# Fitting a minibinder to the Devosia head-tail adaptor protein

This site on the head-tail adaptor protein from Devosia posed a mixed chemical problem. Long, positively charged arginines lay among small residues and exposed backbone, so a binder had to accommodate charge, cover a surface with few large hydrophobic groups, and replace the hydrogen bonds of any water it displaced.

Target sequence: MAESFRRAGGLRERLHFQQRGDGDDGMGGPGMPGAGEFETVFTAAAGMKPRTGGEGVDAARLGGTQPFVVTVRNTTNTREITVAWQLVDARNEARIFAVVSPPADPDGKNQWLEFLATEGAPS

Starting minibinder, 92 residues: SRERFEAIYGIAKAITKLHIELYNKDPKKRGLDDTVNEILLALLEVKERFGVSAKEMVEALRKLLEESKDEKARKALKDLIEDFEEIEEEEQ

Folding the sequences together gives this model.
């Protein structure tokens, strides 16, 4: 059903949106790509709903991960999210989510971005 | 109660005003939409810590909107009201 967008619920979640920094060699040279720690780029309110149904969802659950549909406002900050990013629940930092799809504008009105994230990925 | 509402309204007003002032100080650093997100995060914290219902937040924000003349604050408040109205539907 795509006639009008219904977001994944109210924006009740507070998530840290994180990107790996570049590591460095301690001498001012560029580090290895992806060698740095995850660092918070911004924090945003988000809606999150467990994704149900479909073969991809069933396979993810069997593998010990929980997929979510995540909704955020379309902002300068949220337009920068990529699949290399991680989310952390600001209220329970043990809840960590891997971004697994690029954000998309679900209704074409530049108001929302929607993407998939999974909880339970081994570090 | 009227005292409770006035406290909620006062907090919402202070948070909104301070964040709009920060945006106006350096608007190239972030857009108004990112400022709205910061206000929303702060109001969600108030809601959680003090047990404010989404309905109470909507009522406070609507009063603030009625009293606000600043175009940027008004746009932000309309967005915030929409956000809390969605949460209100979930609470009912």
């Amino acid at each position: 059903m795509a006639e009008s967008f219904r977001r994944a619920g109210g924006l009740r979640e507070r998530l840290h949106f994180q990107q790996r920094g570049d590591g460095d060699d301690g001498m001012g040279g560029p580090g290895m790509p992806g060698a740095g720690e995850f660092e918070t780029v911004f924090t945003a309110a988000a809606g999150m709903k467990p994704r149900t149904g479909g073969e991809g969802v069933d396979a993810a659950r069997l593998g010990g991960t929980q997929p979510f549909v995540v909704t955020v406002r379309n902002t300068t900050n949220t337009r920068e999210i990529t699949v290399a990013w991680q989310l952390v629940d600001a209220r329970n930092e043990a809840r960590i989510f891997a971004v697994v799809s690029p954000p998309a504008d679900p209704d074409g009105k530049n108001q929302w971005l929607e993407f998939l994230a999974t909880e339970g990925a081994p570090s | 109660s009227r005292e409770r509402f006035e406290a909620i309204y006062g907090i919402a007003k202070a948070i909104t005003k301070l964040h709009i002032e920060l945006y106006n100080k350096d608007p190239k650093k972030r857009g108004l939409d990112d400022t709205v997100n910061e206000i929303l995060l702060a109001l969600l914290e108030v809601k959680e810590r003090f047990g404010v219902s989404a309905k109470e937040m909507v009522e406070a924000l609507r009063k603030l909107l009625e009293e606000s003349k600043d175009e940027k604050a008004r746009k932000a408040l309309k967005d915030l009201i929409e956000d809390f109205e969605e949460i209100e539907e979930e609470e009912q």

Binder helix 2 lay across target strand residues T43 to A45, while helix 4 met the target's R7 to R12 loop and R73. Each candidate was made from the running best and compared with it. All structures and binding effects here were computed, and only experiments could confirm them.

## Candidate 1: E48->Y

Binder E48, on helix 2, lay against target R91 and formed a salt bridge with it. The E48->Y variant was predicted to be a weaker binder than the running best, the starting design. It could not be placed reliably on the target, but losing the charge pair was a plausible cost.

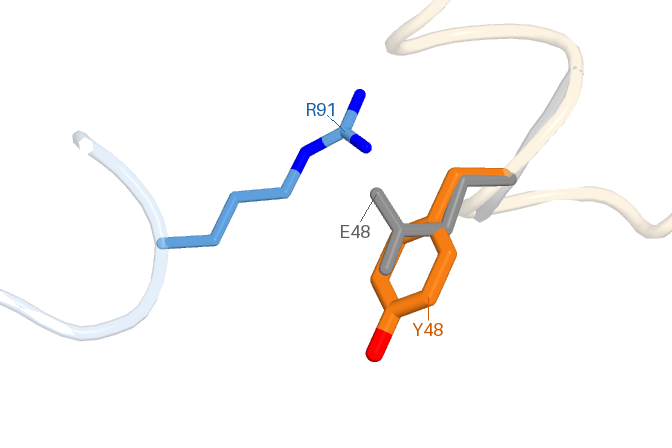
E48->Y overlaid on the earlier pose near target R91, with the old side chain gray, the new one orange and the target blue. Only one of the repeated predictions is pictured each time, with dashes for its possible hydrogen bonds; some don't hold up in repeat predictions, and the text doesn't count them.

## Candidate 2: L41->D

Binder L41, on helix 2, rested against target R14, T43, A44 and A45. The computed outcome of L41->D was a loss of binding. No dependable pose emerged. Aspartate is shorter than leucine and costly to strip of water, so it probably suited this close packing poorly.

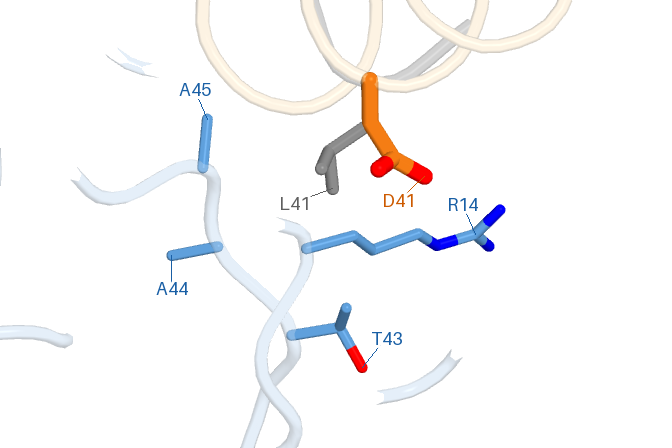
L41->D overlaid on the earlier pose, with target R14, T43, A44 and A45.

## Candidate 3: E86->A

Binder E86, on helix 4, leaned on target R7. Once E86->A was made, the modelled interaction was greatly strengthened, and this became the running best. A86 only grazed target R7, G9 and G10, and binder D79 stopped packing against target R73. The contacts did not explain the gain, though a small, helix-favoring residue may have fitted beside the loop more easily.

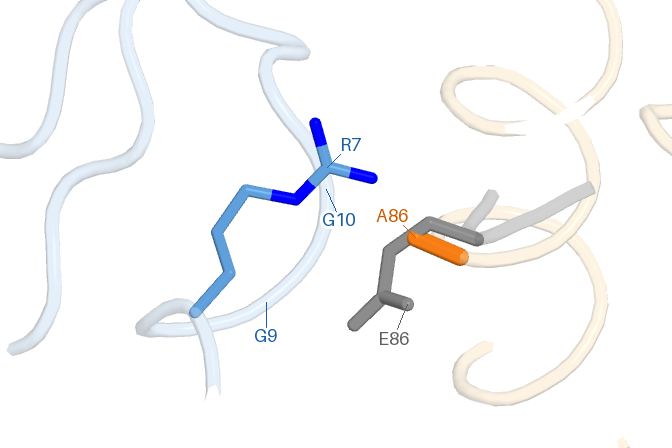
E86->A beside target R7, G9 and G10.

## Candidate 4: R30->E

Binder R30 sat in a loop without lasting target contact. When R30->E was introduced into the running best, predicted binding declined. E30 also stayed clear of the target. Binder D79 gained packing and a backbone hydrogen bond with target R73, while binder E48 lost its packing against target R91, leaving no clear cause.

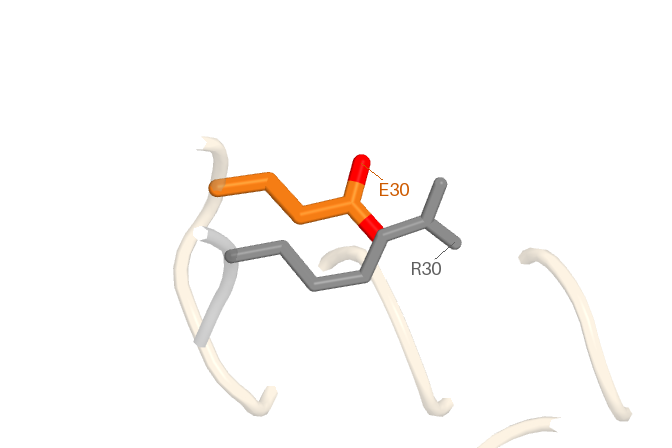
R30->E, with no target residue near enough to draw.

## Candidate 5: L44->I/D83->E

Binder L44, on helix 2, touched target R12, and binder D83, on helix 4, formed salt bridges with target R7 and R73. With L44->I/D83->E, the design ended up binding far worse in the prediction. E83 kept both bridges and reached target L11, but I44 made only glancing contacts. Binder L40 lost target L11, and binder E45 lost its bridge to target R14. Either mutation might have unsettled helix 2.

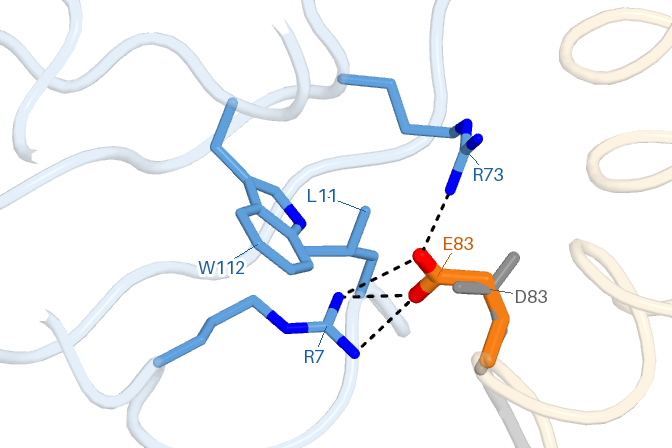
D83->E among target R7, L11, R73 and W112.

## Candidate 6: D33->S/D34->E

On helix 2, binder D33 lay against target R73, and binder D34 touched and hydrogen-bonded to target T75. The call for D33->S/D34->E was that predicted binding went up, and both mutations were carried forward. S33 still met R73, and E34 touched T75 without the hydrogen bond. No added contact accounted for the gain.

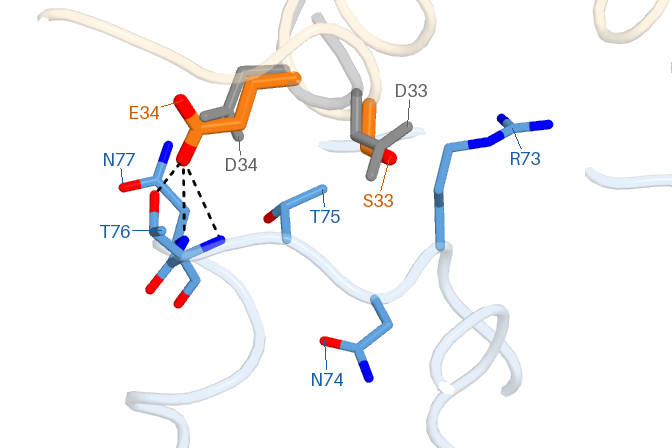
D33->S/D34->E beside target R73 through N77.

## Candidate 7: R30->E/E38->Q

Neither binder R30 nor E38, on helix 2, had a persistent target contact. The R30->E/E38->Q variant was predicted to be a stronger binder and became the running best. E30 brushed target T76, and Q38 brushed target T43. R30->E alone had fared worse, so removing the charge at 38 may have offset the new acid, but positions 33 and 34 had also changed in between.

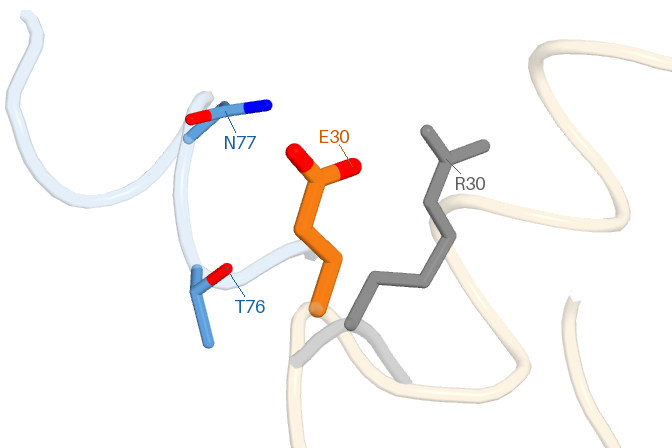
R30->E near target T76 and N77.

## Candidate 8: E34->Y

Binder E34 lightly touched target T75 and N77. The outcome of E34->Y was a large loss of predicted binding. The bound arrangement was uncertain, though an aromatic ring may have been a poor replacement for a flexible acid beside this polar patch.

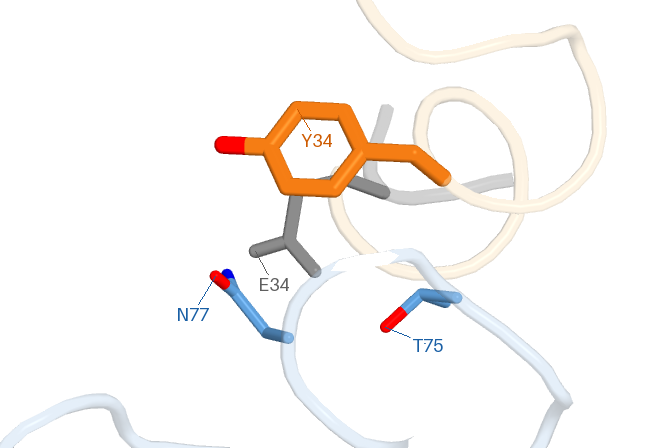
E34->Y with target T75 and N77.

## Candidate 9: S33->D/E34->D

Binder S33 rested on target R73 and T75, while binder E34 skimmed target T75 and N77. Once S33->D/E34->D restored the starting pair, the computed interaction was severely undermined. Yet D33 kept the same partners, and D34 hydrogen-bonded to target T75 and T76, including the T76 backbone. Those bonds perhaps failed to repay the cost of drawing two short acids out of water.

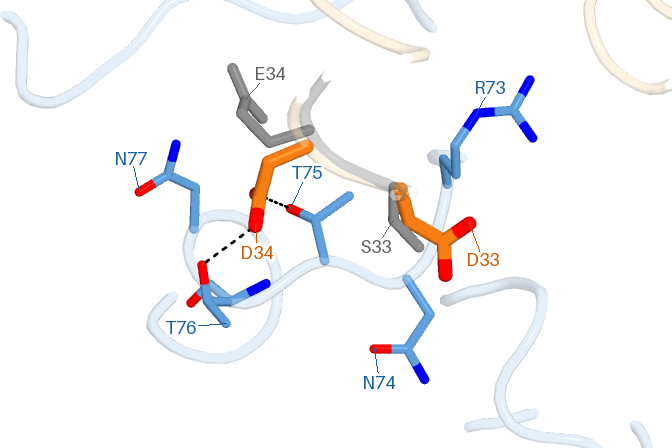
S33->D/E34->D beside target R73 through N77.

## Candidate 10: D83->W

Binder D83 formed a salt bridge with target R73. When D83->W was introduced, modelled binding declined. W83 spread over target L11, A45, A46, V72, R73 and W112 and hydrogen-bonded to the L11 backbone. However, its salt bridge was gone, binder L40 lost target L11, and binder L44 and E48 lost contacts with target R14. The ring seemed to gain its place at the expense of existing interactions.

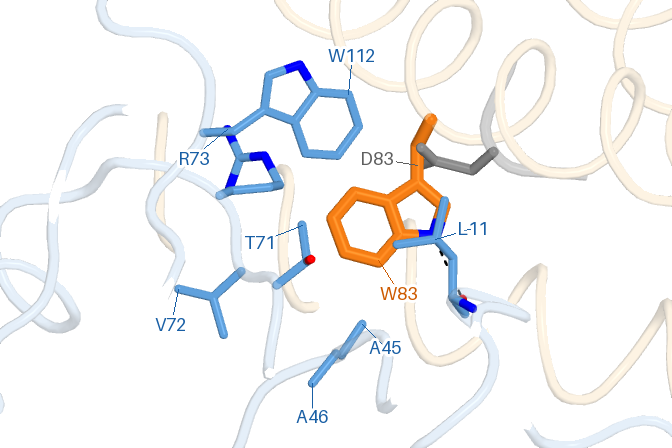
D83->W among target L11, A45, A46, V72, R73 and W112.

## Candidate 11: E34->S/L41->M

Binder E34 grazed target T75 and N77, and binder L41 covered target R14 and T43 to A45. As for E34->S/L41->M, the design was expected to bind far worse. No trustworthy pose was obtained. Losing the acid, or trading compact leucine for more flexible methionine, could have been responsible.

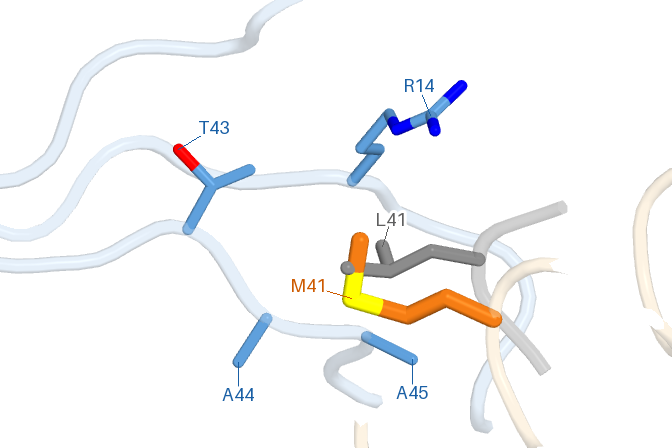
L41->M with target R14, T43, A44 and A45.

## Candidate 12: E48->K/E91->T

Binder E48 formed salt bridges with target R14 and R91, while binder E91, on helix 4, just reached target R12. The prediction for E48->K/E91->T put binding sharply down. The complex was left unresolved. Lysine would probably be repelled by the two arginines, although its effect was not tested separately.

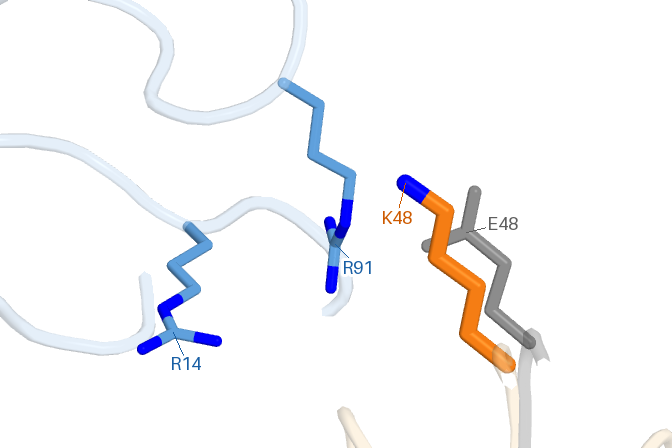
E48->K with target R14 and R91.

## Candidate 13: S33->Y/E90->W

Binder S33 contacted target R73 and T75. On helix 4, binder E90 touched target G9, hydrogen-bonded to the G10 backbone and paired with R12. The S33->Y/E90->W variant was computed to be a much weaker binder than the running best. Its placement was unreliable. Tryptophan could not reproduce the acid's polar interactions, and tyrosine may have added crowding.

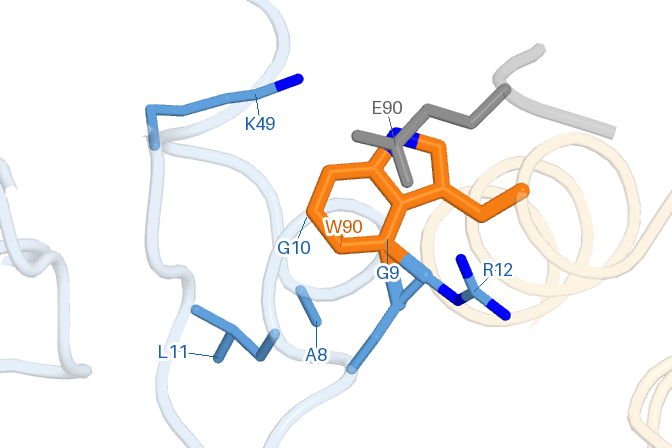
E90->W beside target A8 through R12 and K49.

## Candidate 14: E34->D/V36->L

Binder E34 brushed target T75 and N77, and binder V36, also on helix 2, lay against target R73. The modelled outcome of E34->D/V36->L was a loss of binding. D34 packed against target T75 and T76 and hydrogen-bonded to T76, while L36 still met R73. Binder D79 lost its bridge to that arginine, and binder E48 its packing on target R91. Again, extra hydrogen bonds at 34 apparently did not outweigh other costs.

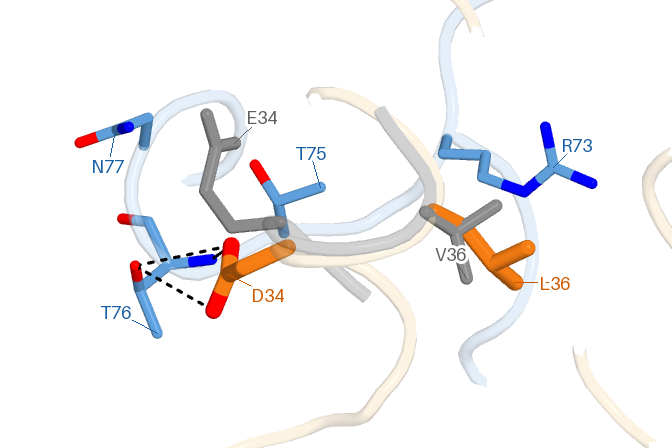
E34->D/V36->L with target R73, T75, T76 and N77.

## Candidate 15: N37->E/L40->F

On helix 2, binder N37 hydrogen-bonded to the backbone of target T43 and A45 and touched A44, while binder L40 nestled against target L11 and A45. Once N37->E/L40->F was made, the predicted interaction was badly undermined. No pose was convincing. Asparagine can both donate and accept hydrogen bonds, whereas charged glutamate only accepts, so backbone pairing probably suffered. Phenylalanine may also have been too bulky.

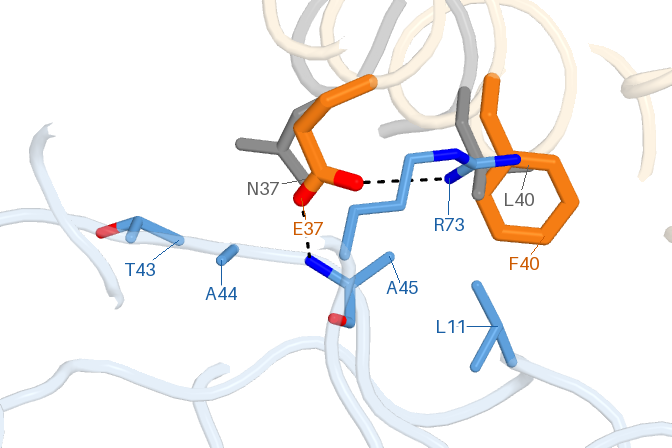
N37->E/L40->F with target L11, T43 to A45 and R73.

## Candidate 16: S33->W/I87->D

Binder S33 met target R73 and T75, and binder I87, on helix 4, pressed against target G10 and R12. When S33->W/I87->D entered the running best, computed binding declined steeply. The new contacts could not be established, leaving crowding at 33 and lost nonpolar packing at 87 as possible causes.

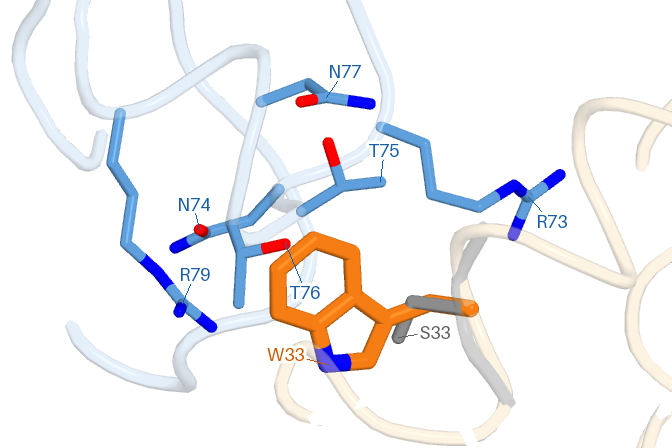
S33->W overlaid on the earlier pose, with target R73 through N77 and R79.

## Candidate 17: L40->W/E45->Q

Binder L40 sat against target L11 and A45, while binder E45 made slight contact with target R14. With L40->W/E45->Q, the design ended up with far worse predicted binding. It had no well-defined pose. Tryptophan may have overfilled the leucine's space, but removing an acid near an arginine could also have mattered.

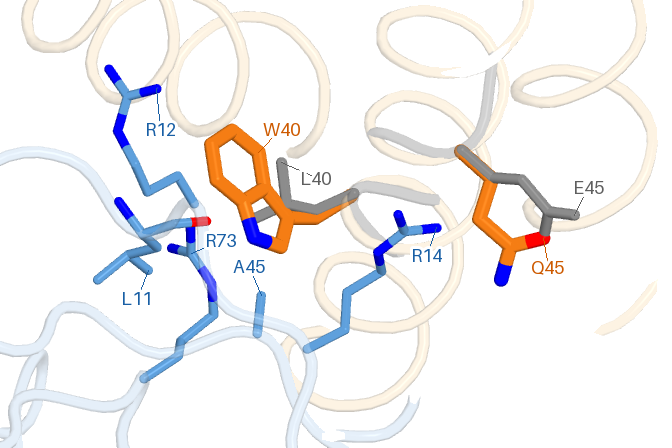
L40->W/E45->Q overlaid on the earlier pose, with target L11, R12, R14, A45 and R73.

## Candidate 18: N37->E/L44->E

Binder N37 held the backbone of target T43 and A45, and binder L44 lay along target R12 and R14. The call for N37->E/L44->E was that modelled binding fell a long way. E37 kept a bond to the A45 backbone and paired with target R73, but lost the T43 bond. E44 only grazed target L11 and A45, and binder E48 lost both salt bridges. Added negative charge seemed a poor substitute for the original fit.

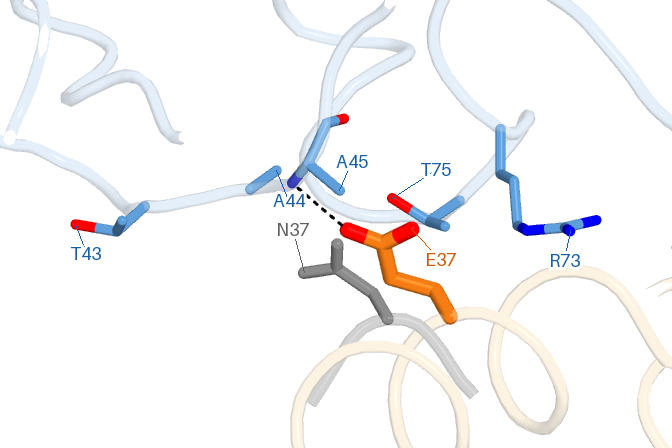
N37->E with target T43 to A45, R73 and T75.

## Candidate 19: E34->R/D79->T

Binder E34 skimmed target T75 and N77, and binder D79, on helix 4, formed a salt bridge with target R73. The E34->R/D79->T variant was predicted to be a far weaker binder than the running best. Its position on the target was uncertain. Removing two acids and adding an arginine probably worsened the charge match.

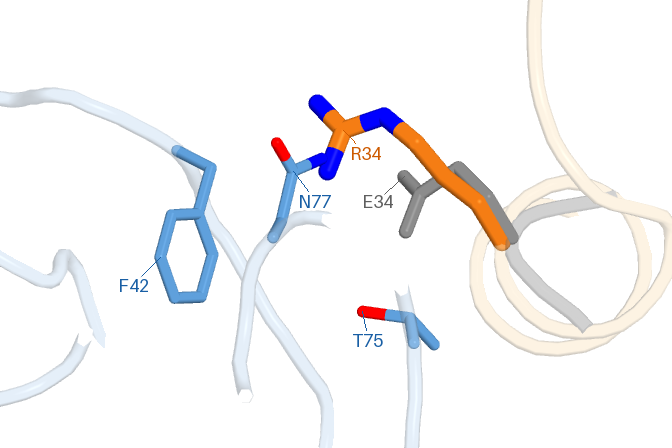
E34->R overlaid on the earlier pose, with target F42, T75 and N77.

## The overall best design

Candidate 7 ranked highest, carrying R30->E/D33->S/D34->E/E38->Q/E86->A. It was predicted to bind far better than the start, and its interface was modelled with confidence.

Final sequence: SRERFEAIYGIAKAITKLHIELYNKDPKKEGLSETVNQILLALLEVKERFGVSAKEMVEALRKLLEESKDEKARKALKDLIEDFEAIEEEEQ

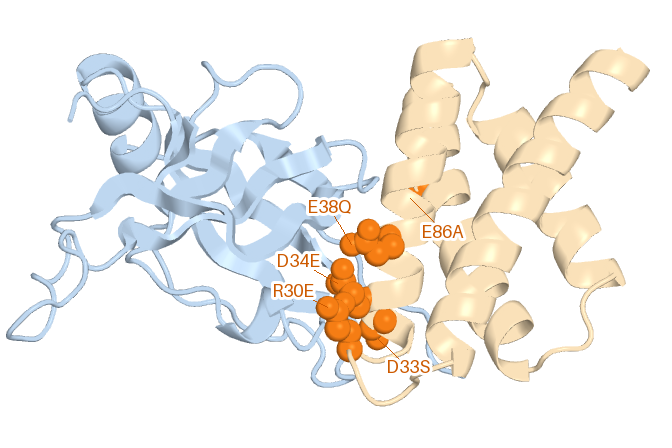
The final complex, with the target pale blue, the binder pale orange and side chains that differ from the start as orange spheres.

## What this target wanted from a binder

The predictions favored a helix 2 with an amide at binder 37 to pair with the target's strand backbone, and leucines at 40, 41 and 44 to cover that strand and target L11, R12 and R14. Binder V36 and I87 added nonpolar packing. Around this core, they favored specifically placed acids: binder E48 for target R14 and R91, binder D79 and D83 for target R73, and binder E90 for target R12 and the G10 backbone.

Alanine at binder 86 gave the only predicted gain traceable to one mutation. Serine at 33 with glutamate at 34 was favored as a pair, as was glutamate at 30 with glutamine at 38.

The predictions disfavored every candidate that added an aromatic ring, put an acid at binder 37, 41, 44 or 87, or reversed the charge at 34 or 48, although many of these carried a second mutation. Extra contacts alone were a poor guide, since several candidates gained them and still ranked lower.